Biochemist: How does a binder cover a helical surface where leucines, isoleucines and alanines lie among charged glutamates and arginines? That is the problem posed by this CHC2-type zinc finger protein from Rhodanobacteraceae.

The target sequence: MRGPSGIDVEVSAPVRCATPLDVVLCRLVGARPSANGWRADCPVGHSSRGSLSICERDDGAVMLHCFAGCSAADVVASAGLTLANLFPSRPRNDSPEDRRAARAAFRSAAWGAALGVLAMESTVIEIAAETIARGEPMTPDDMGRVHLATNRIRDAREVLHGR

The starting minibinder, 78 residues long: MRRFSSDDFRRLADALREAIRVLRELPMSDELRDLVIEAAEIRIETLENNPAPSEELARSSRRAVGRMVRIVERFRRR

A model of the two together, with the target as the first chain:
């Protein structure tokens, strides 16, 4: 005997529950689930399909990584978004304390996104060096990817340590 | 260990510094070596200048130390 198990109490309508992940995925082409999050076509428009990795952190912020080497700033801008769109919005509040807290949370979340870029793009450069250490050749395309990773790291550094 | 302390991040930064010192002497192209070093220096700066670096950065830094150790070992075993 089994009633409708876990009746889908469908709250099918509250589109106002859009998370940062929902906002980002709406702006991307070819978005589909993957083992560790989502994959989509990078909005910068290079030829590699499915090259954008999208993950949601526990705090609801979105992490982006383009395997073709585009900067997070370029990816976000090409999707018509800002870095702020990667982080949970809070209802606006009249209190000065709430505005200060929201600005602090934004800076913390932007900082977290830059940390992700540093981690992922540094790995590309380290793998390239390991490839050379194994005696394997690097193509000009591989070296170009290393240069792009370096530029992304420099951009992330400005967020982490600038201003 | 699940908890990362400031001492753990400092140990990671110190390991990266040692790897950089050795990398400067390896027979790899100046261009690639310089890029690896720059990325590692930015990682060290981040680990040291933040009161609570992310666990993601700490894990990737541990992997980076491991990769750099393997790079050094491959060149030195020749």
């Amino acid at each position: 005997m089994r009633g409708p198990s876990g009746i889908d109490v469908e709250v099918s309508a509250p589109v106002r529950c859009a998370t940062p992940l929902d906002v980002v995925l709406c702006r991307l082409v070819g978005a589909r689930p993957s083992a560790n999050g989502w994959r989509a076509d990078c909005p910068v428009g290079h030829s590699s399909r499915g090259s954008l990795s999208i993950c949601e952190r526990d705090d609801g912020a979105v992490m982006l990584h383009c395997f073709a080497g585009c900067s997070a700033a370029d990816v976000v801008a090409s999707a018509g978004l800002t870095l702020a769109n990667l982080f949970p919005s809070r209802p606006r509040n009249d209190s000065p304390e709430d505005r200060r807290a929201a600005r602090a949370a934004f800076r913390s979340a932007a900082w977290g996104a830059a940390l992700g870029v540093l981690a992922m793009e540094s790995t590309v450069i380290e793998i390239a060096a390991e490839t050379i250490a194994r005696g394997e050749p690097m193509t000009p395309d591989d070296m170009g990817r290393v240069h792009l990773a370096t530029n992304r790291i420099r951009d992330a550094r400005e967020v982490l340590h600038g201003r | 260990m699940r908890r990362f302390s400031s001492d753990d991040f400092r140990r990671l930064a110190d390991a990266l510094r040692e790897a950089i010192r050795v990398l400067r002497e390896l027979p790899m192209s100046d261009e690639l070596r310089d890029l690896v070093i720059e990325a590692a220096e930015i990682r060290i700066e981040t680990l040291e200048n933040n009161p609570a670096p992310s666990e993601e950065l700490a894990r990737s830094s541990r992997r980076a130390v491991g990769r750099m150790v393997r790079i050094v070992e491959r060149f030195r075993r020749r």

Structural biologist: It has to bury the greasy patches without stranding the charges. All structures and outcomes here are computed, not measured.

Biochemist: The first trial makes E45Y and F75H. Binder Glu45 pairs with target Arg157 and touches His161, while Phe75 rests on target Ala133. Does the hold change?

Structural biologist: Yes, the predicted hold is far weaker. His75 still meets Ala133, but Tyr45 lies against target Leu118 in a shifted pose. The lost salt bridge may contribute.

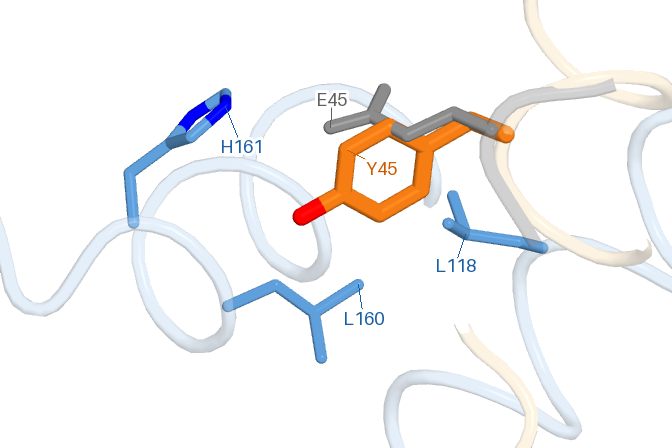
E45Y near target Leu118, Leu160 and His161, with the old side chain gray, the new orange and target residues blue. Throughout, dashed lines are the polar contacts of just the one model drawn; only those that persist from model to model count as bonds in the text.

Biochemist: Next come M28Y and R67F. Met28 contacts target Ala129, and Arg67 lies along target Glu126 and Glu130, pairing with the former. Is my colleague right to expect poorer binding?

Structural biologist: Yes, much poorer in the model. Tyr28 only grazes Ala129. Phe67 still touches Glu126 but cannot balance its charge, a plausible cost.

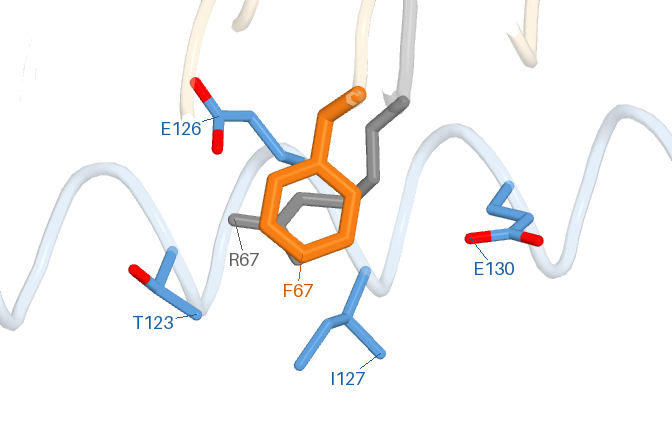
R67F beside target Glu126 and Glu130.

Biochemist: Are L32V, I42T and R67D bad news? Besides Arg67, they replace Leu32, against target Ala128, Ala129 and Ile132, and Ile42, against target Leu118, Ile153 and Arg157.

Structural biologist: Very bad news, with no reliable complex predicted. Two hydrophobic contacts shrink and an acid faces acids; any of these could be responsible.

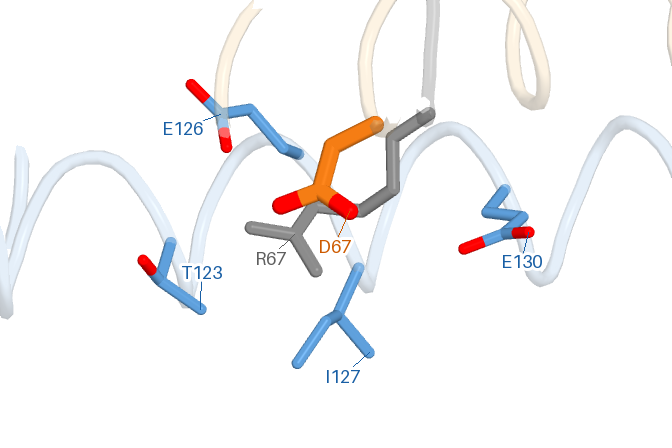
R67D with target Glu126 and Glu130.

Biochemist: What if we swap in L32I, E45L and M68F? Leu32 and Glu45 sit as before, and Met68 has no steady target partner.

Structural biologist: The modelled hold falls sharply, and the binder's placement becomes uncertain. Leucine cannot pair with target Arg157, though the other substitutions may matter too.

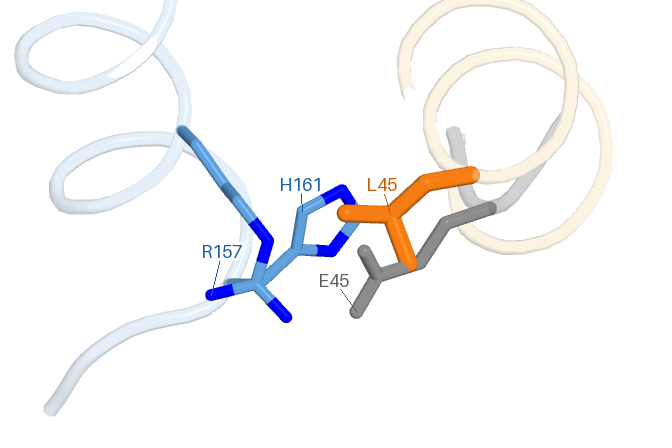
E45L near target Arg157 and His161.

Biochemist: My colleague suspects L57M with R74F binds more poorly. On the third helix, Leu57 brushes target Leu115, and Arg74 lies on target Ala133 and Arg134. Is that so?

Structural biologist: Yes, predicted binding is far worse, without a dependable pose. A rigid ring may fit badly at 74, but the contacts don't settle it.

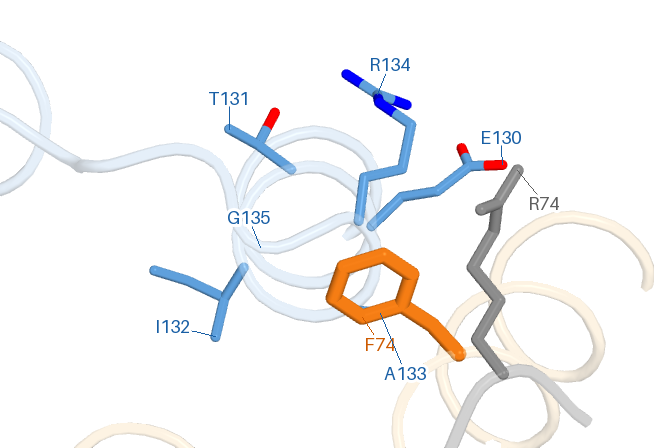
R74F beside target Ala133 and Arg134.

Biochemist: Do L35D and E45A spell trouble? Leu35, on the second helix, touches target Thr150, and Glu45 bridges to Arg157.

Structural biologist: Serious trouble: the prediction finds no convincing arrangement. Burying aspartate is probably costly, and alanine gives up the bridge.

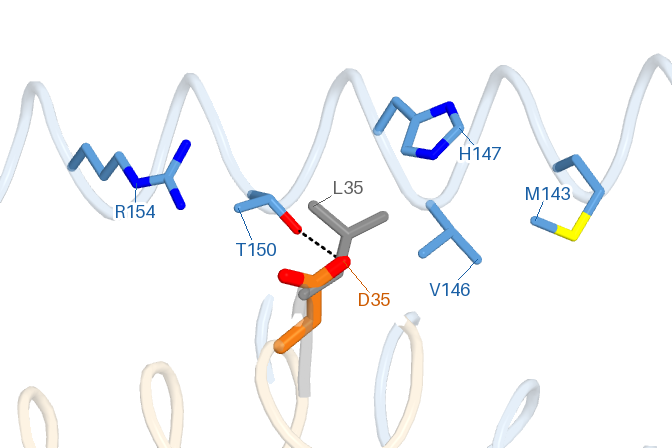
L35D among target Val146, His147 and Thr150.

Biochemist: Does the grip differ with L32I and R67E, at the leucine by target Ile132 and the arginine paired with Glu126?

Structural biologist: It is predicted to be far weaker, with no settled pose. Glutamate likely repels the target's acids, and isoleucine, branching nearer the backbone, may not pack as leucine does.

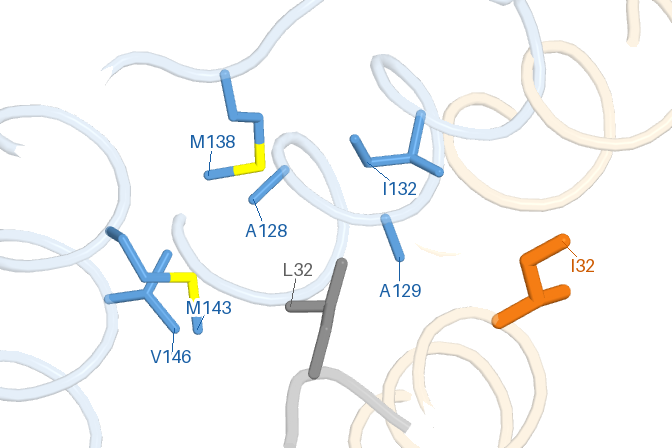
L32I near target Ala128, Ala129 and Ile132.

Biochemist: Take L35K and A39G. Leu35 meets target Thr150, while Ala39 skims target Ser122, Ile125 and Ile153. Poorer, as my colleague thinks?

Structural biologist: Much poorer by prediction, and no placement is trustworthy. Position 35 may dislike either charge, and glycine can destabilize a helix.

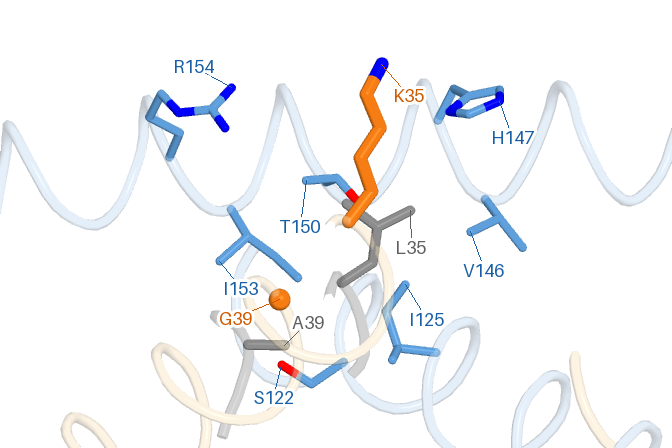
L35K and A39G facing target Ser122, Ile125, Thr150 and Ile153.

Biochemist: Are L35I and R74L bad news? They replace the leucine on target Thr150 and the arginine on Ala133 and Arg134.

Structural biologist: No, good news: predicted binding improves, and this becomes the parent sequence. Ile35 reaches target Ile125 and Val146, while Leu74 keeps the arginine's partners. Better hydrophobic packing or less positive charge beside Arg134 could explain it; neither substitution is tested alone.

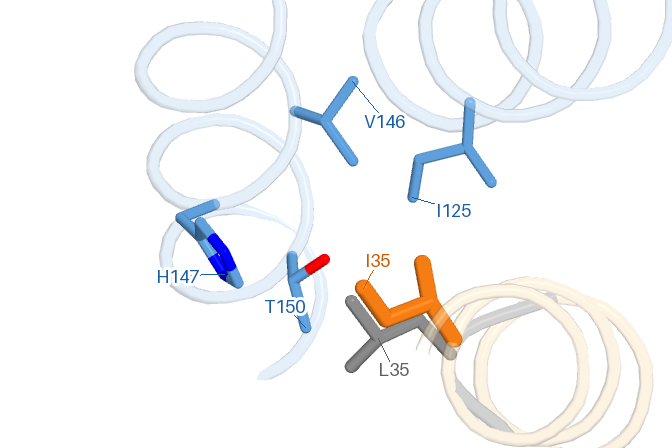
L35I with target Ile125, Val146 and Thr150.

Biochemist: Suppose we add E45L, R67E and L74D. Glu45 pairs with target Arg157, Arg67 touches Thr123 and pairs with Glu126, and Leu74 covers Ala133 and Arg134. Any difference?

Structural biologist: A large predicted loss, leaving the pose unresolved. Removing both salt bridges and charging a packing position could each hurt.

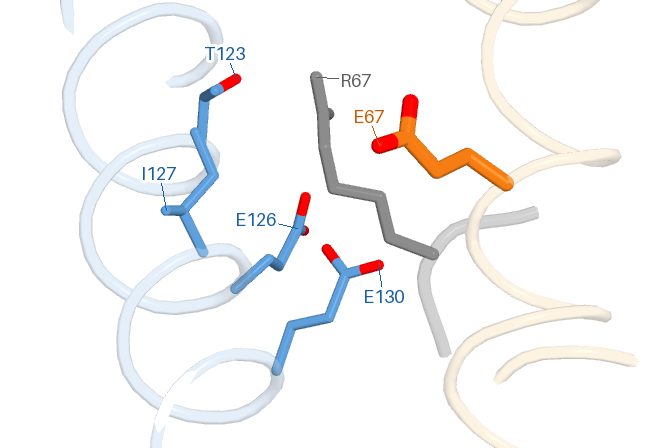
R67E near target Thr123, Glu126 and Glu130.

Biochemist: My colleague expects weaker binding from E38I, I42M and R78M. Glu38 pairs with target Arg154, Ile42 contacts Ile153 and Arg157, and Arg78 touches Ala133 and hydrogen-bonds to Ile132's backbone. Do you agree?

Structural biologist: Yes, it is computed to be far weaker, with no credible docking. Neither Ile38 nor Met78 can reproduce those polar links, which may be why.

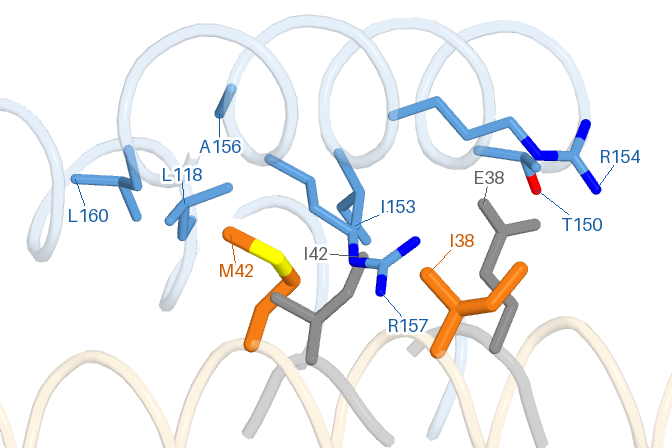
I42M and E38I by target Ile153, Arg154 and Arg157.

Biochemist: Is A64G with R67Y harmful? Ala64 lightly touches target Glu126, the salt-bridge partner of Arg67.

Structural biologist: Very harmful in the prediction, which cannot place the binder reliably. Tyrosine lacks the positive charge, and glycine may loosen the third helix.

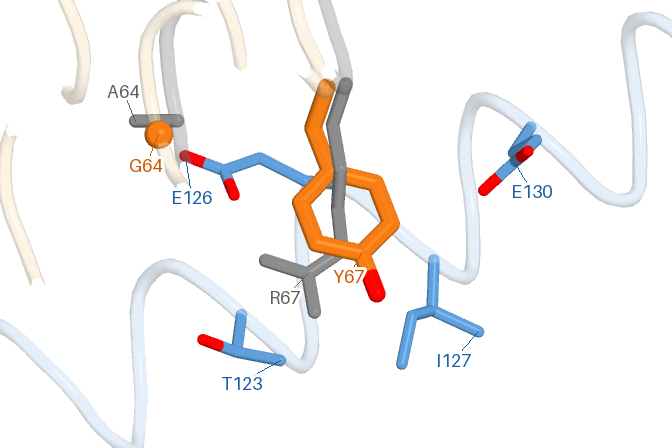
R67Y and A64G near target Thr123 and Glu126.

Biochemist: Do V22K and S54N alter the hold? Val22, on the first helix, has no consistent target contact, and Ser54, in a loop, grazes target Leu115.

Structural biologist: Yes, the predicted hold is better, and both enter the parent sequence. Lys22 finds no steady partner and Asn54 still only grazes Leu115, so contacts don't explain the gain.

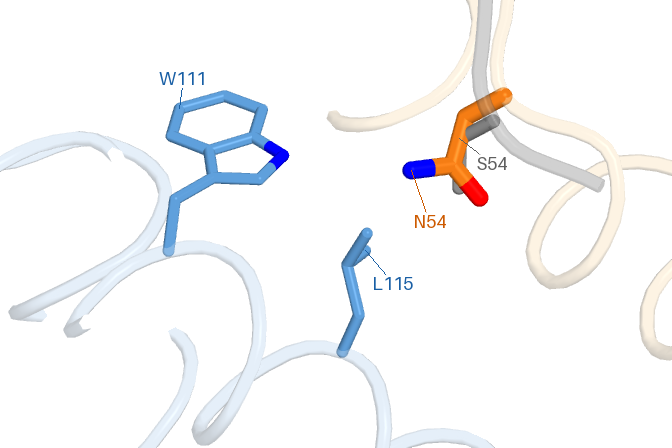
S54N near target Trp111 and Leu115.

Biochemist: Now A39L, R67N and L74W. Ala39 skims target Leu118, Ile125 and Ile153; Arg67 touches Ile127 and pairs with Glu126 and Glu130; Leu74 rests on Ala133. Poorer, as my colleague believes?

Structural biologist: Yes, far poorer as modelled. Leu39 meets target Ser122 and Ile153, and Trp74 moves onto Glu130, but Asn67 hardly reaches the target. Its lost salt bridges may outweigh the new packing.

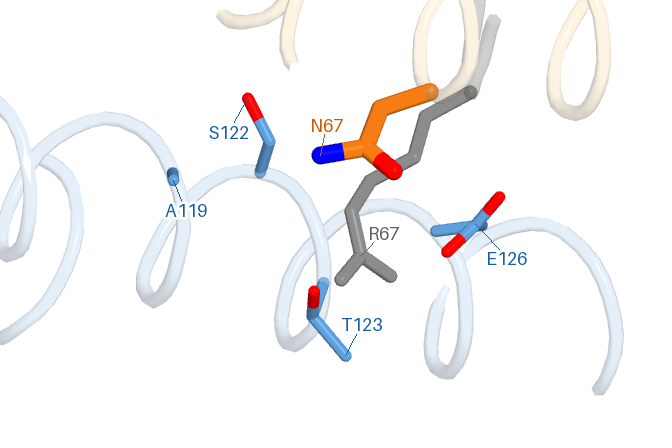
R67N with target Ser122, Thr123 and Glu126.

Biochemist: Are V36L, A39Q and A64S bad news? Val36 contacts target Ile125, Ala39 skims that same patch, and Ala64 brushes Glu126.

Structural biologist: No, stronger binding is predicted, and all are kept. Leu36 sits on target Ala129, Gln39 covers Ile125, and both Gln39 and Ser64 hydrogen-bond to Glu126, although Arg67 loses its bridge to Glu130. Giving Glu126 neutral donors probably helps, but the credit cannot be divided.

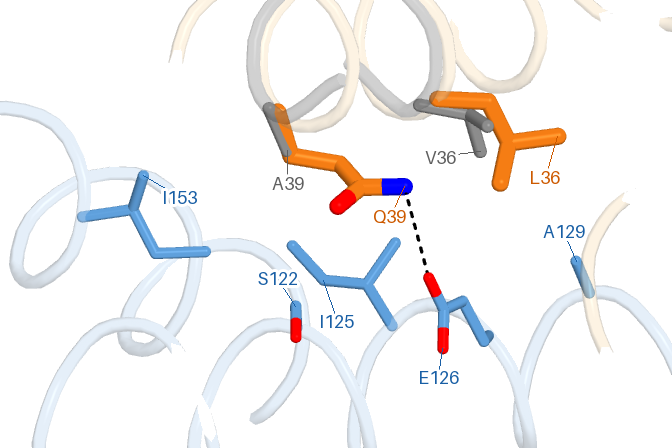
A39Q and V36L beside target Ile125, Glu126 and Ala129.

Biochemist: Which design is best overall?

Structural biologist: That last one, carrying V22K, L35I, V36L, A39Q, S54N, A64S and R74L. Its modelled interface is confident, and its predicted binding far exceeds the starting design's.

Its sequence: MRRFSSDDFRRLADALREAIRKLRELPMSDELRDILIEQAEIRIETLENNPAPNEELARSSRRSVGRMVRIVELFRRR

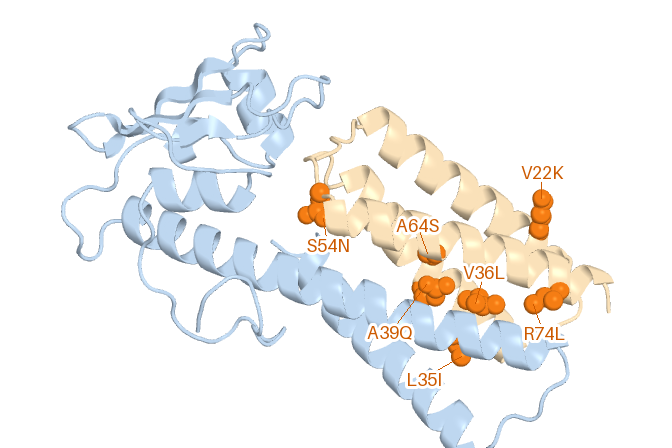
The final complex, with the target pale blue, the binder pale orange and substituted side chains as orange spheres.

Biochemist: What does this target want from a binder?

Structural biologist: The predictions favor a second and third helix that combine hydrophobic packing with matched polar groups. Binder Leu32, Ile35 and Leu36 cover the patch formed by target Ile125, Ala129, Ile132 and Val146. Ile42 sits on target Ile153, and Ile71, Leu74 and Phe75 cover the stretch from Ala129 to Arg134.

They also favor acids at binder 38 and 45, facing target Arg154 and Arg157; arginines at 67 and 70, by target Glu126 and Glu130; and neutral hydrogen-bond donors at 39 and 64 for Glu126.

They disfavor replacing Arg67 or Glu45, charge at 35, branching near the backbone at 32, aromatics or aspartate at 74, and glycine in these helices. Every trial combines substitutions, so each preference for a single position remains an inference.